# Substitutions in a minibinder against an Acidobacteriota transcriptional regulator

The target is a transcriptional regulator from Acidobacteriota, or possibly one domain of it.

Target sequence: MLHAIADPTRRRILQALKEKGACSIGKEVGLCACDIEQRVRLSQPTISHHMAILNKAGLVEARKQGQWMWYRRNEAALHELARNLRDEL

Starting binder sequence: MSKRFERRKKALEGLSPDEFEAVFDILVDGFEDEIDEGKLSKKERRALFEEMEDEFNAFKEVAEENPEFRGLLGRIKRAFKRLKKRLAALS

The predicted pose of the binder on its target:
Amino acid sequence: MLHAIADPTRRRILQALKEKGACSIGKEVGLCACDIEQRVRLSQPTISHHMAILNKAGLVEARKQGQWMWYRRNEAALHELARNLRDEL
Amino acid sequence: MSKRFERRKKALEGLSPDEFEAVFDILVDGFEDEIDEGKLSKKERRALFEEMEDEFNAFKEVAEENPEFRGLLGRIKRAFKRLKKRLAALS
Repeated sequence: MLHAIADPTRRRILQALKEKGACSIGKEVGLCACDIEQRVRLSQPTISHHMAILNKAGLVEARKQGQWMWYRRNEAALHELARNLRDEL
Repeated sequence: MSKRFERRKKALEGLSPDEFEAVFDILVDGFEDEIDEGKLSKKERRALFEEMEDEFNAFKEVAEENPEFRGLLGRIKRAFKRLKKRLAALS
């Protein structure tokens, strides 16, 4: 778990995902890969790499809608992580 | 509480600089989220403040005592001041 968030770039991505996005899937609002690229100024392959690590750790949701990748913070997982770090560390 | 505090400091001292910063950032986000939910009773706000104070004091002492973390000291102090103001504003 700590390895997923120890990377400063992954923390920048998580912070960028806090901002309300223009992309939505049904009722849920998130960010497209291009929105994230513009906000953090990283290439699409680099973003995809970091998102895969964050998704495997359960910290972001990733969905494909047509040609687009949509991402959103997993707020429940992040709240639980913060709680665990307060209680167990 | 004193034993828990000292164990907390020791755990934080064992982190790498990147891990220390990451844990700090996640904890700050967690506190902000609890404050922003806006559903805290007066008792819950007091309990949250005490927990925040303990956590931030542990980070502050570790940063003061260890050169590799000292660069974060300003951020730690500013974050705590900001969160205290936000929690007080819920009144």

Every structure and change in binding described here is a computational prediction, not a measurement.

1. The binder's Glu34 and Glu51 both form salt bridges with target Arg86, though Glu51 also lies near the target's like-charged Asp87. What does p.Glu34Trp + p.Glu51Met do? The modelled interaction gets far weaker. The mutant cannot be placed reliably, perhaps because Arg86 loses its acidic partners.

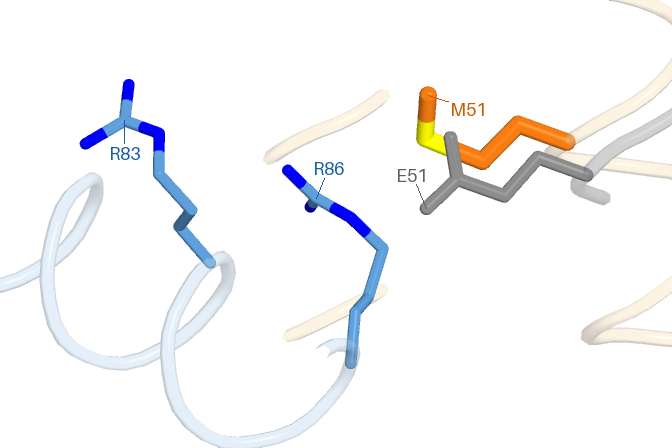
The site of p.Glu51Met, with the old side chain gray, the new one orange, and target Arg83 and Arg86 blue. Throughout, dashed lines are the polar contacts of just the one model drawn; some don't hold up in repeat predictions, and the text doesn't count them.

2. How does p.Leu15Phe + p.Glu55Asp fare, when the binder's loop residue Leu15 grazes target Leu2 and Leu89, and its Glu55 grazes target Arg86? It is inferior by the score. Its placement is uncertain, and such faint original contacts do not explain the loss.

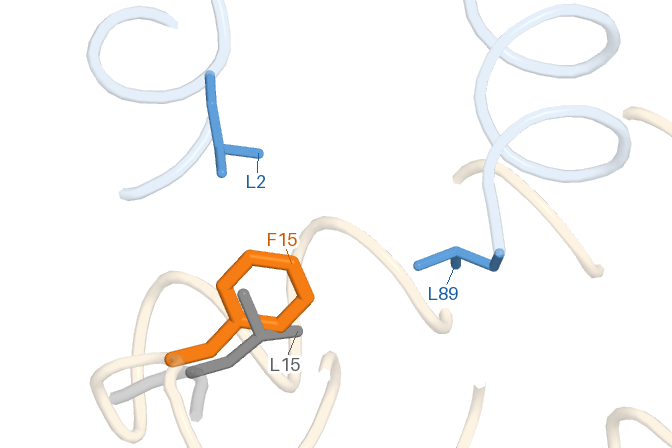
The substitution p.Leu15Phe beside target Leu2 and Leu89.

3. Phe31, in the binder's second helix, rests against target Arg86. What follows from p.Phe31Leu? Binding becomes less likely, by the model. Leucine hardly reaches Arg86, and the binder's first helix loses contacts with target Leu85, Arg86 and Leu89. The flat ring probably supports the arginine better.

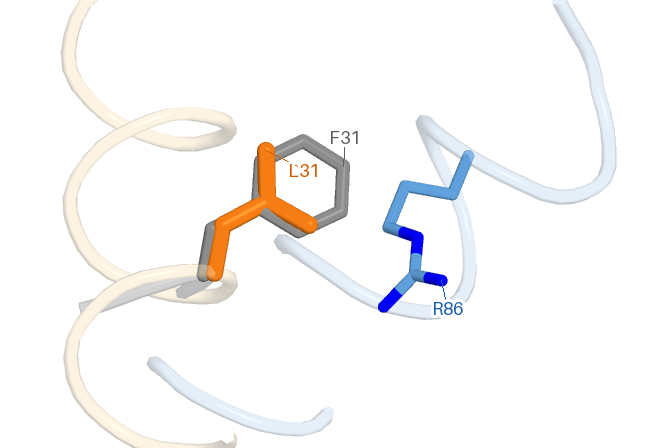
The substitution p.Phe31Leu beside target Arg86.

4. Binder Ala22 sits against target Ile5 and Arg11, while Glu34 pairs with target Arg86. What comes of p.Ala22Trp + p.Glu34Trp? The mutant is far inferior by the score, with no dependable binding arrangement. Crowding at position 22, the lost salt bridge, or both could be responsible.

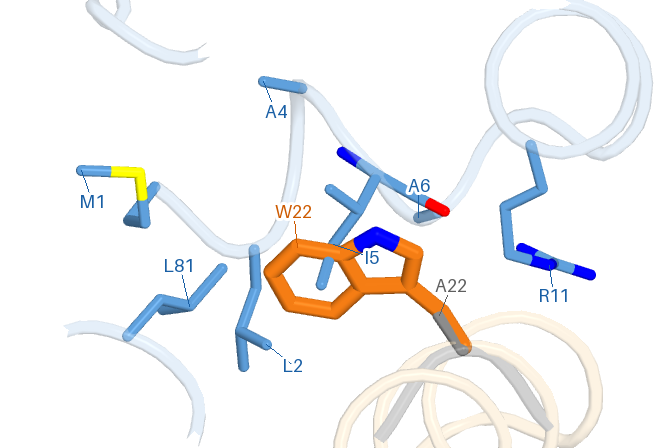
The substitution p.Ala22Trp laid onto the parent's pose, among target residues including Ile5, Ala6 and Arg11.

5. What happens with p.Glu21Pro + p.Phe31Ala, which replaces a salt bridge partner of target Arg11 and the ring against target Arg86? The modelled interaction weakens. Neither new residue holds a contact, and the binder's Arg8 and Ala11 lose contacts, although its Leu12 gains target Leu89. Poorer engagement of both target arginines is a plausible cause.

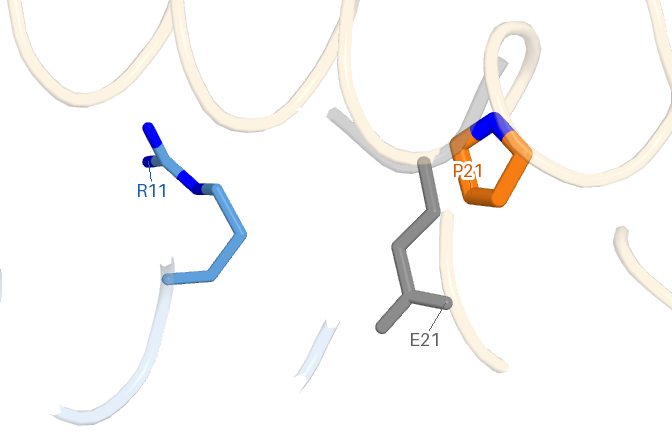
The substitution p.Glu21Pro beside target Arg11.

6. Arg8, in the binder's first helix, hydrogen-bonds to the target backbone at Leu85 and leans on target Arg86 and Leu89. What does p.Arg8Tyr do? This mutant is less likely to bind, by the model. No trustworthy structure emerges to show why tyrosine fares worse in this background.

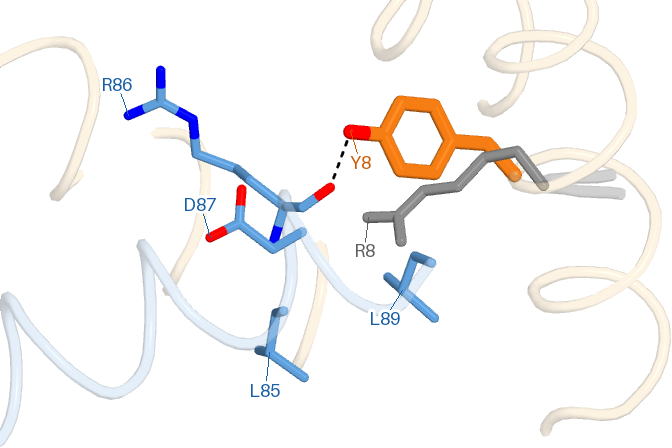
The substitution p.Arg8Tyr with target Leu85, Arg86, Asp87 and Leu89.

7. Binder Asp29 forms a salt bridge with target Lys18. What is the effect of p.Asp29Glu? The modelled interaction gets stronger, and the mutant becomes the parent sequence. Glu29 pairs with target Arg73, despite the target's acidic Glu75 nearby. The extra methylene probably brings the charge within reach of the arginine.

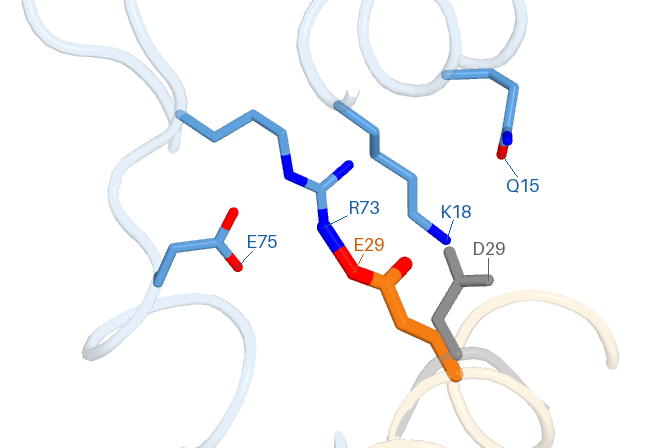
The substitution p.Asp29Glu with target Gln15, Lys18, Arg73 and Glu75.

8. Binder Glu21 pairs with target Arg11, and Leu27 nestles against target Leu85 and Arg86. How does p.Glu21Asp + p.Leu27Phe compare? By the score it is far inferior, and it cannot be positioned with confidence. The shorter acid may fall short, or the ring may be too bulky.

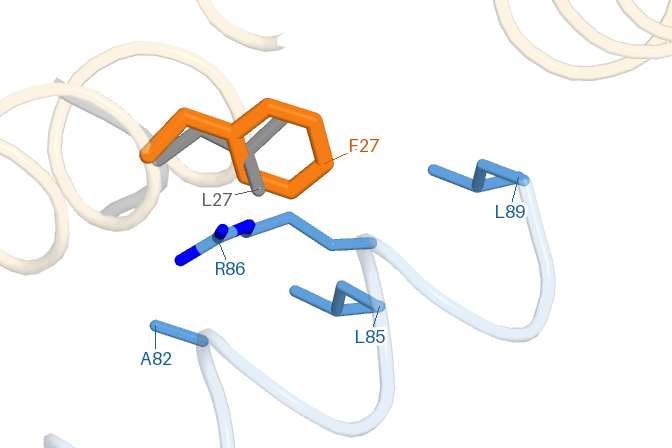
The substitution p.Leu27Phe with target Ala82, Leu85, Arg86 and Leu89.

9. Binder Leu15 now lies against target Leu89. What does p.Leu15Phe do alone? Predicted binding is about the same, so the parent sequence stays. Phe15 adds target Leu2, and binder Arg4 and Arg8 hydrogen-bond to the target backbone at Arg86. Binder Val23, however, trades target Leu85 and Leu89 for Leu2, so gains and losses may cancel.

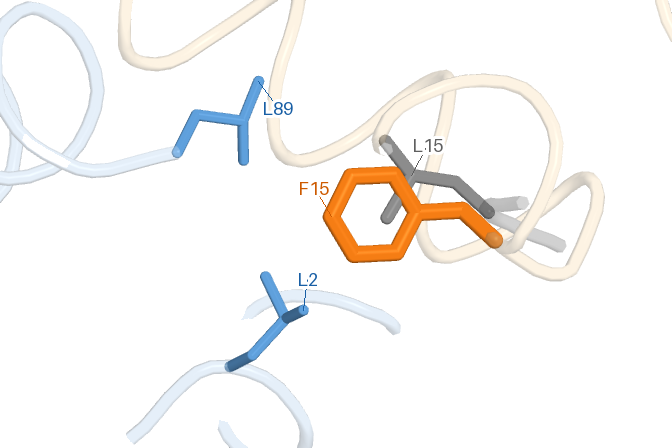
The substitution p.Leu15Phe with target Leu2 and Leu89.

10. Binder Ala22 touches target Ile5 and Arg11, while Glu55, in the binder's third helix, has no lasting contact. What results from p.Ala22Gly + p.Glu55Lys? The mutant is superior by the score and becomes the parent sequence. Lys55 hydrogen-bonds to the target backbone at Arg86 and meets target Leu89. Gly22 only brushes its neighbours, and binder Arg8 and Val23 lose contact with target Leu85. The lysine's new contacts may outweigh these losses, but neither substitution is tested alone.

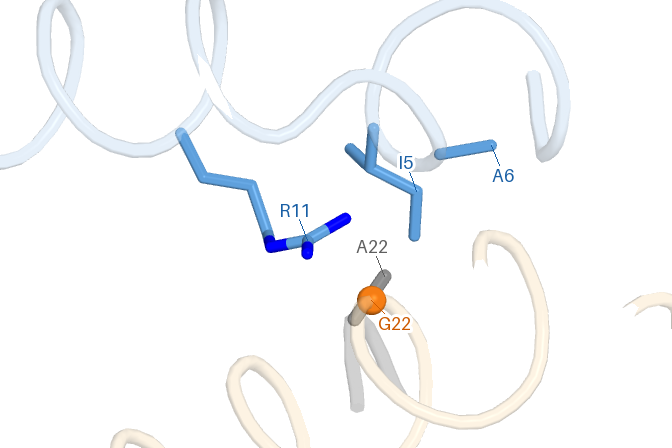
The substitution p.Ala22Gly with target Ile5, Ala6 and Arg11.

11. With binder Leu15 just grazing target Leu2 and binder Phe20 making no stable contact, what does p.Leu15Phe + p.Phe20Tyr change? The modelled interaction holds level, and neither substitution is kept. Phe15 settles against Leu2, apparently to little effect, while Tyr20 remains unengaged.

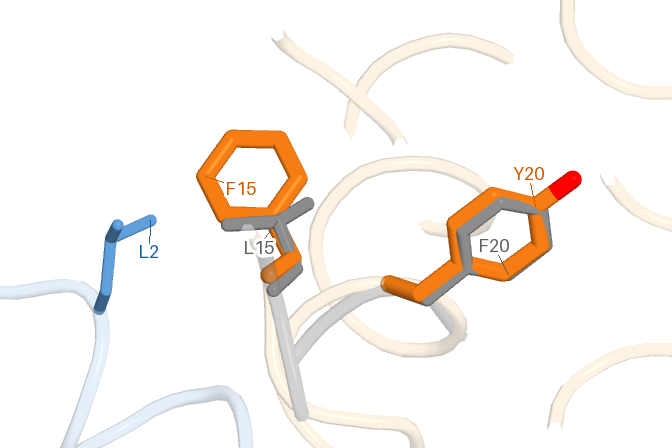
The substitutions p.Leu15Phe + p.Phe20Tyr with target Leu2.

12. Binder Arg8 now rests on target Leu89, and Glu29 pairs with target Arg73. What about p.Arg8Ile + p.Glu29Ile? Binding is far less likely, by the model. Ile8 retains Leu89, but Ile29 scarcely reaches Arg73. This suggests that the salt bridge matters, although position 8 may share the blame.

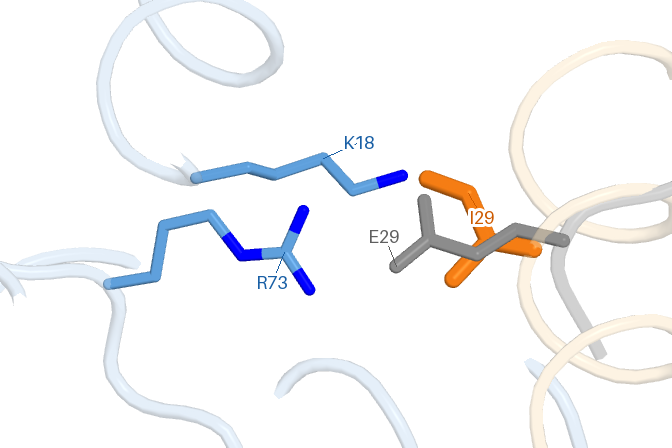
The substitution p.Glu29Ile with target Lys18 and Arg73.

13. Binder Arg8 touches target Leu89, and Leu27 touches target Leu85 and Arg86. How does p.Arg8Tyr + p.Leu27Ile fare? The modelled interaction strengthens, giving a new parent sequence. Ile27 keeps leucine's contacts, while Tyr8 lies against Leu85 and Leu89 and hydrogen-bonds to the Leu85 backbone. Binder Ala11, Glu19 and Val23 gain contacts as Asp18 and Lys55 lose some. Since tyrosine alone is unfavourable in mutant 6, any benefit from it presumably depends on Ile27 or the intervening substitutions.

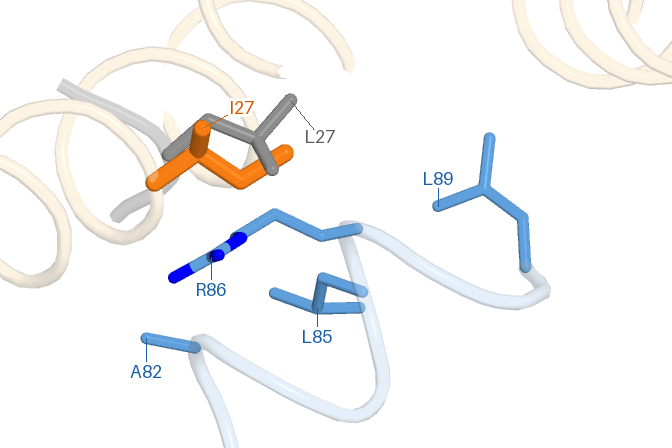
The substitution p.Leu27Ile with target Ala82, Leu85, Arg86 and Leu89.

14. Binder Ile26 fits among target Ile5, Leu81, Ala82 and Leu85, and Ile27 adjoins target Leu85 and Arg86. What does p.Ile26Phe + p.Ile27Gln do? The mutant is far inferior by the score and has no reliable placement. Phenylalanine may overfill the hydrophobic site, and polar glutamine may suit Leu85 poorly.

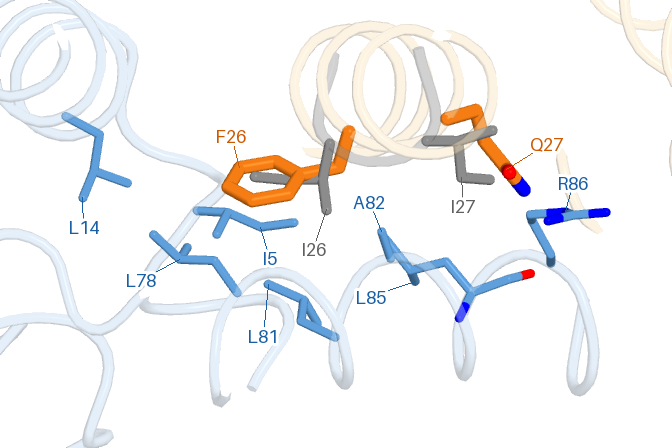
The substitutions p.Ile26Phe + p.Ile27Gln among target residues including Ile5, Leu81, Ala82, Leu85 and Arg86.

15. Binder Leu15 now skims target Leu2 and Leu89, and binder Phe20 still lacks a partner. How does p.Leu15Phe + p.Phe20Tyr behave in this background? It is about as likely to bind, by the model, and is not kept. Phe15 presses on both leucines, but binder Glu19 loses Leu2 and Val23 loses Leu89, possibly an even trade.

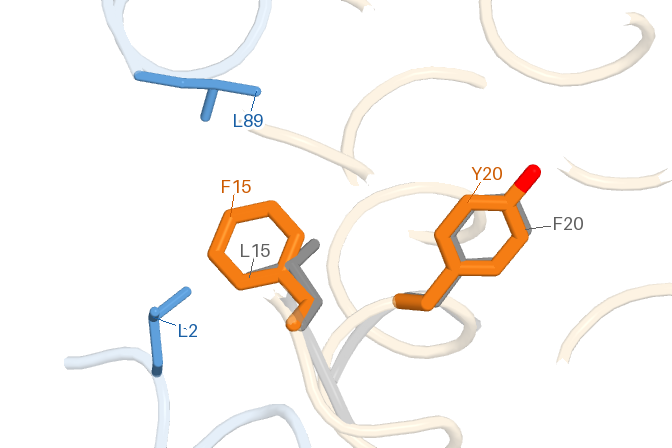
The substitutions p.Leu15Phe + p.Phe20Tyr with target Leu2 and Leu89.

16. What follows from p.Ile27Ser, at the binder's contact with target Leu85 and Arg86? The modelled interaction gets much weaker. Ser27 holds no contact, binder Tyr8 loses its hydrogen bond, binder Leu12 leaves target Leu89, and binder Lys55 comes near the like-charged Arg86. Hydrophobic bulk at position 27 appears to steady the surrounding interface.

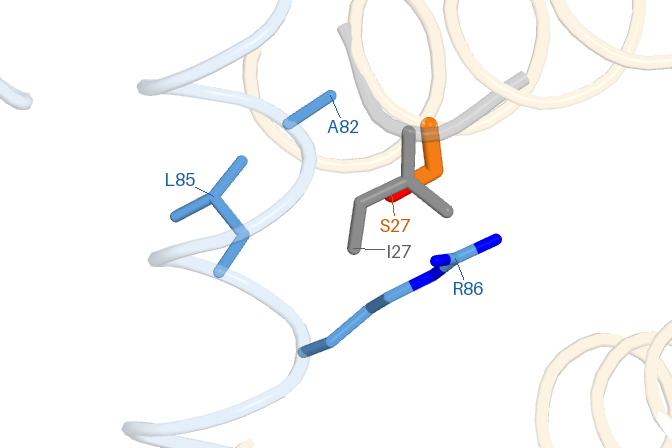
The substitution p.Ile27Ser with target Ala82, Leu85 and Arg86.

17. Binder Asp18 touches target Ala6, and Glu34 pairs with target Arg86. What comes of p.Asp18Tyr + p.Glu34Asp? The mutant is comparable by the score, so the parent sequence stands. Tyr18 adds target Pro8 and a hydrogen bond from its own backbone to target Arg11, without evident gain. Asp34 preserves the salt bridge, suggesting that either acid can serve.

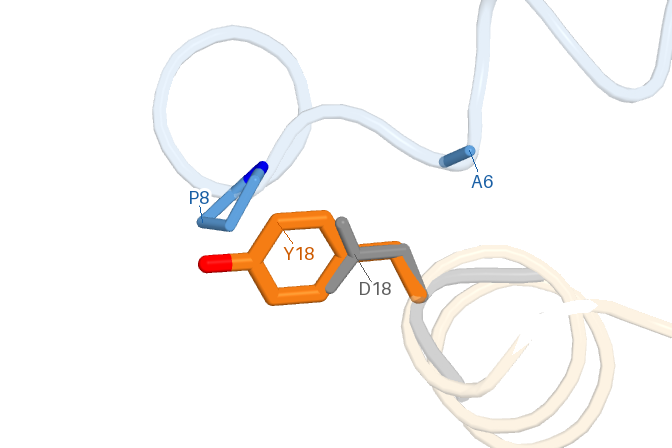
The substitution p.Asp18Tyr with target Ala6 and Pro8.

The best design is mutant 13, which carries p.Arg8Tyr + p.Ala22Gly + p.Leu27Ile + p.Asp29Glu + p.Glu55Lys. It is far superior to the start by the score, and its interface is confidently predicted.

Final binder sequence: MSKRFERYKKALEGLSPDEFEGVFDIIVEGFEDEIDEGKLSKKERRALFEEMEDKFNAFKEVAEENPEFRGLLGRIKRAFKRLKKRLAALS

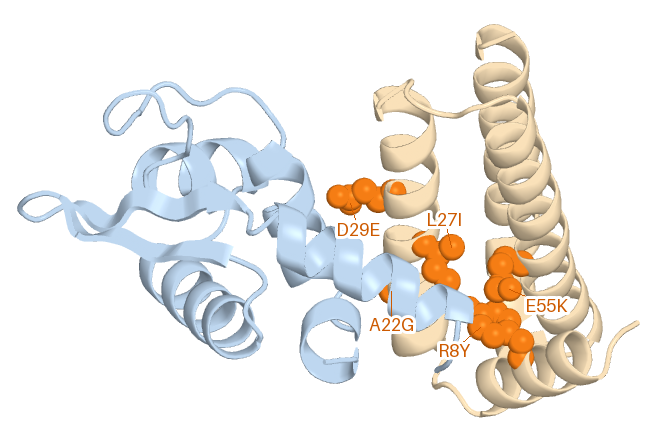
The final complex, with the target pale blue, the binder pale orange and side chains that differ from the start as orange spheres.

The predictions favour a binder whose second helix presents medium-sized aliphatic side chains, Val23, Ile26 and Ile27, to the target's patch of Ile5, Leu81, Ala82, Leu85 and Leu89. Around these, binder acids meet basic residues: Glu21 and Asp25 pair with target Arg11, Glu29 with target Lys18 and Arg73, and Glu34 and Glu51 with target Arg86. Glutamate is preferred to aspartate at binder position 29, and phenylalanine to leucine at 31. Binder Tyr8 and Lys55 hydrogen-bond to the target backbone near its C-terminus, though each is favoured only as part of a pair of substitutions.

The predictions argue most clearly against serine at binder position 27. Combined substitutions also caution against aromatic bulk at positions 22, 26 and 27, and against removing the acids that face target arginines. Extra bulk at positions 15 and 18 adds contacts but no evident predicted benefit.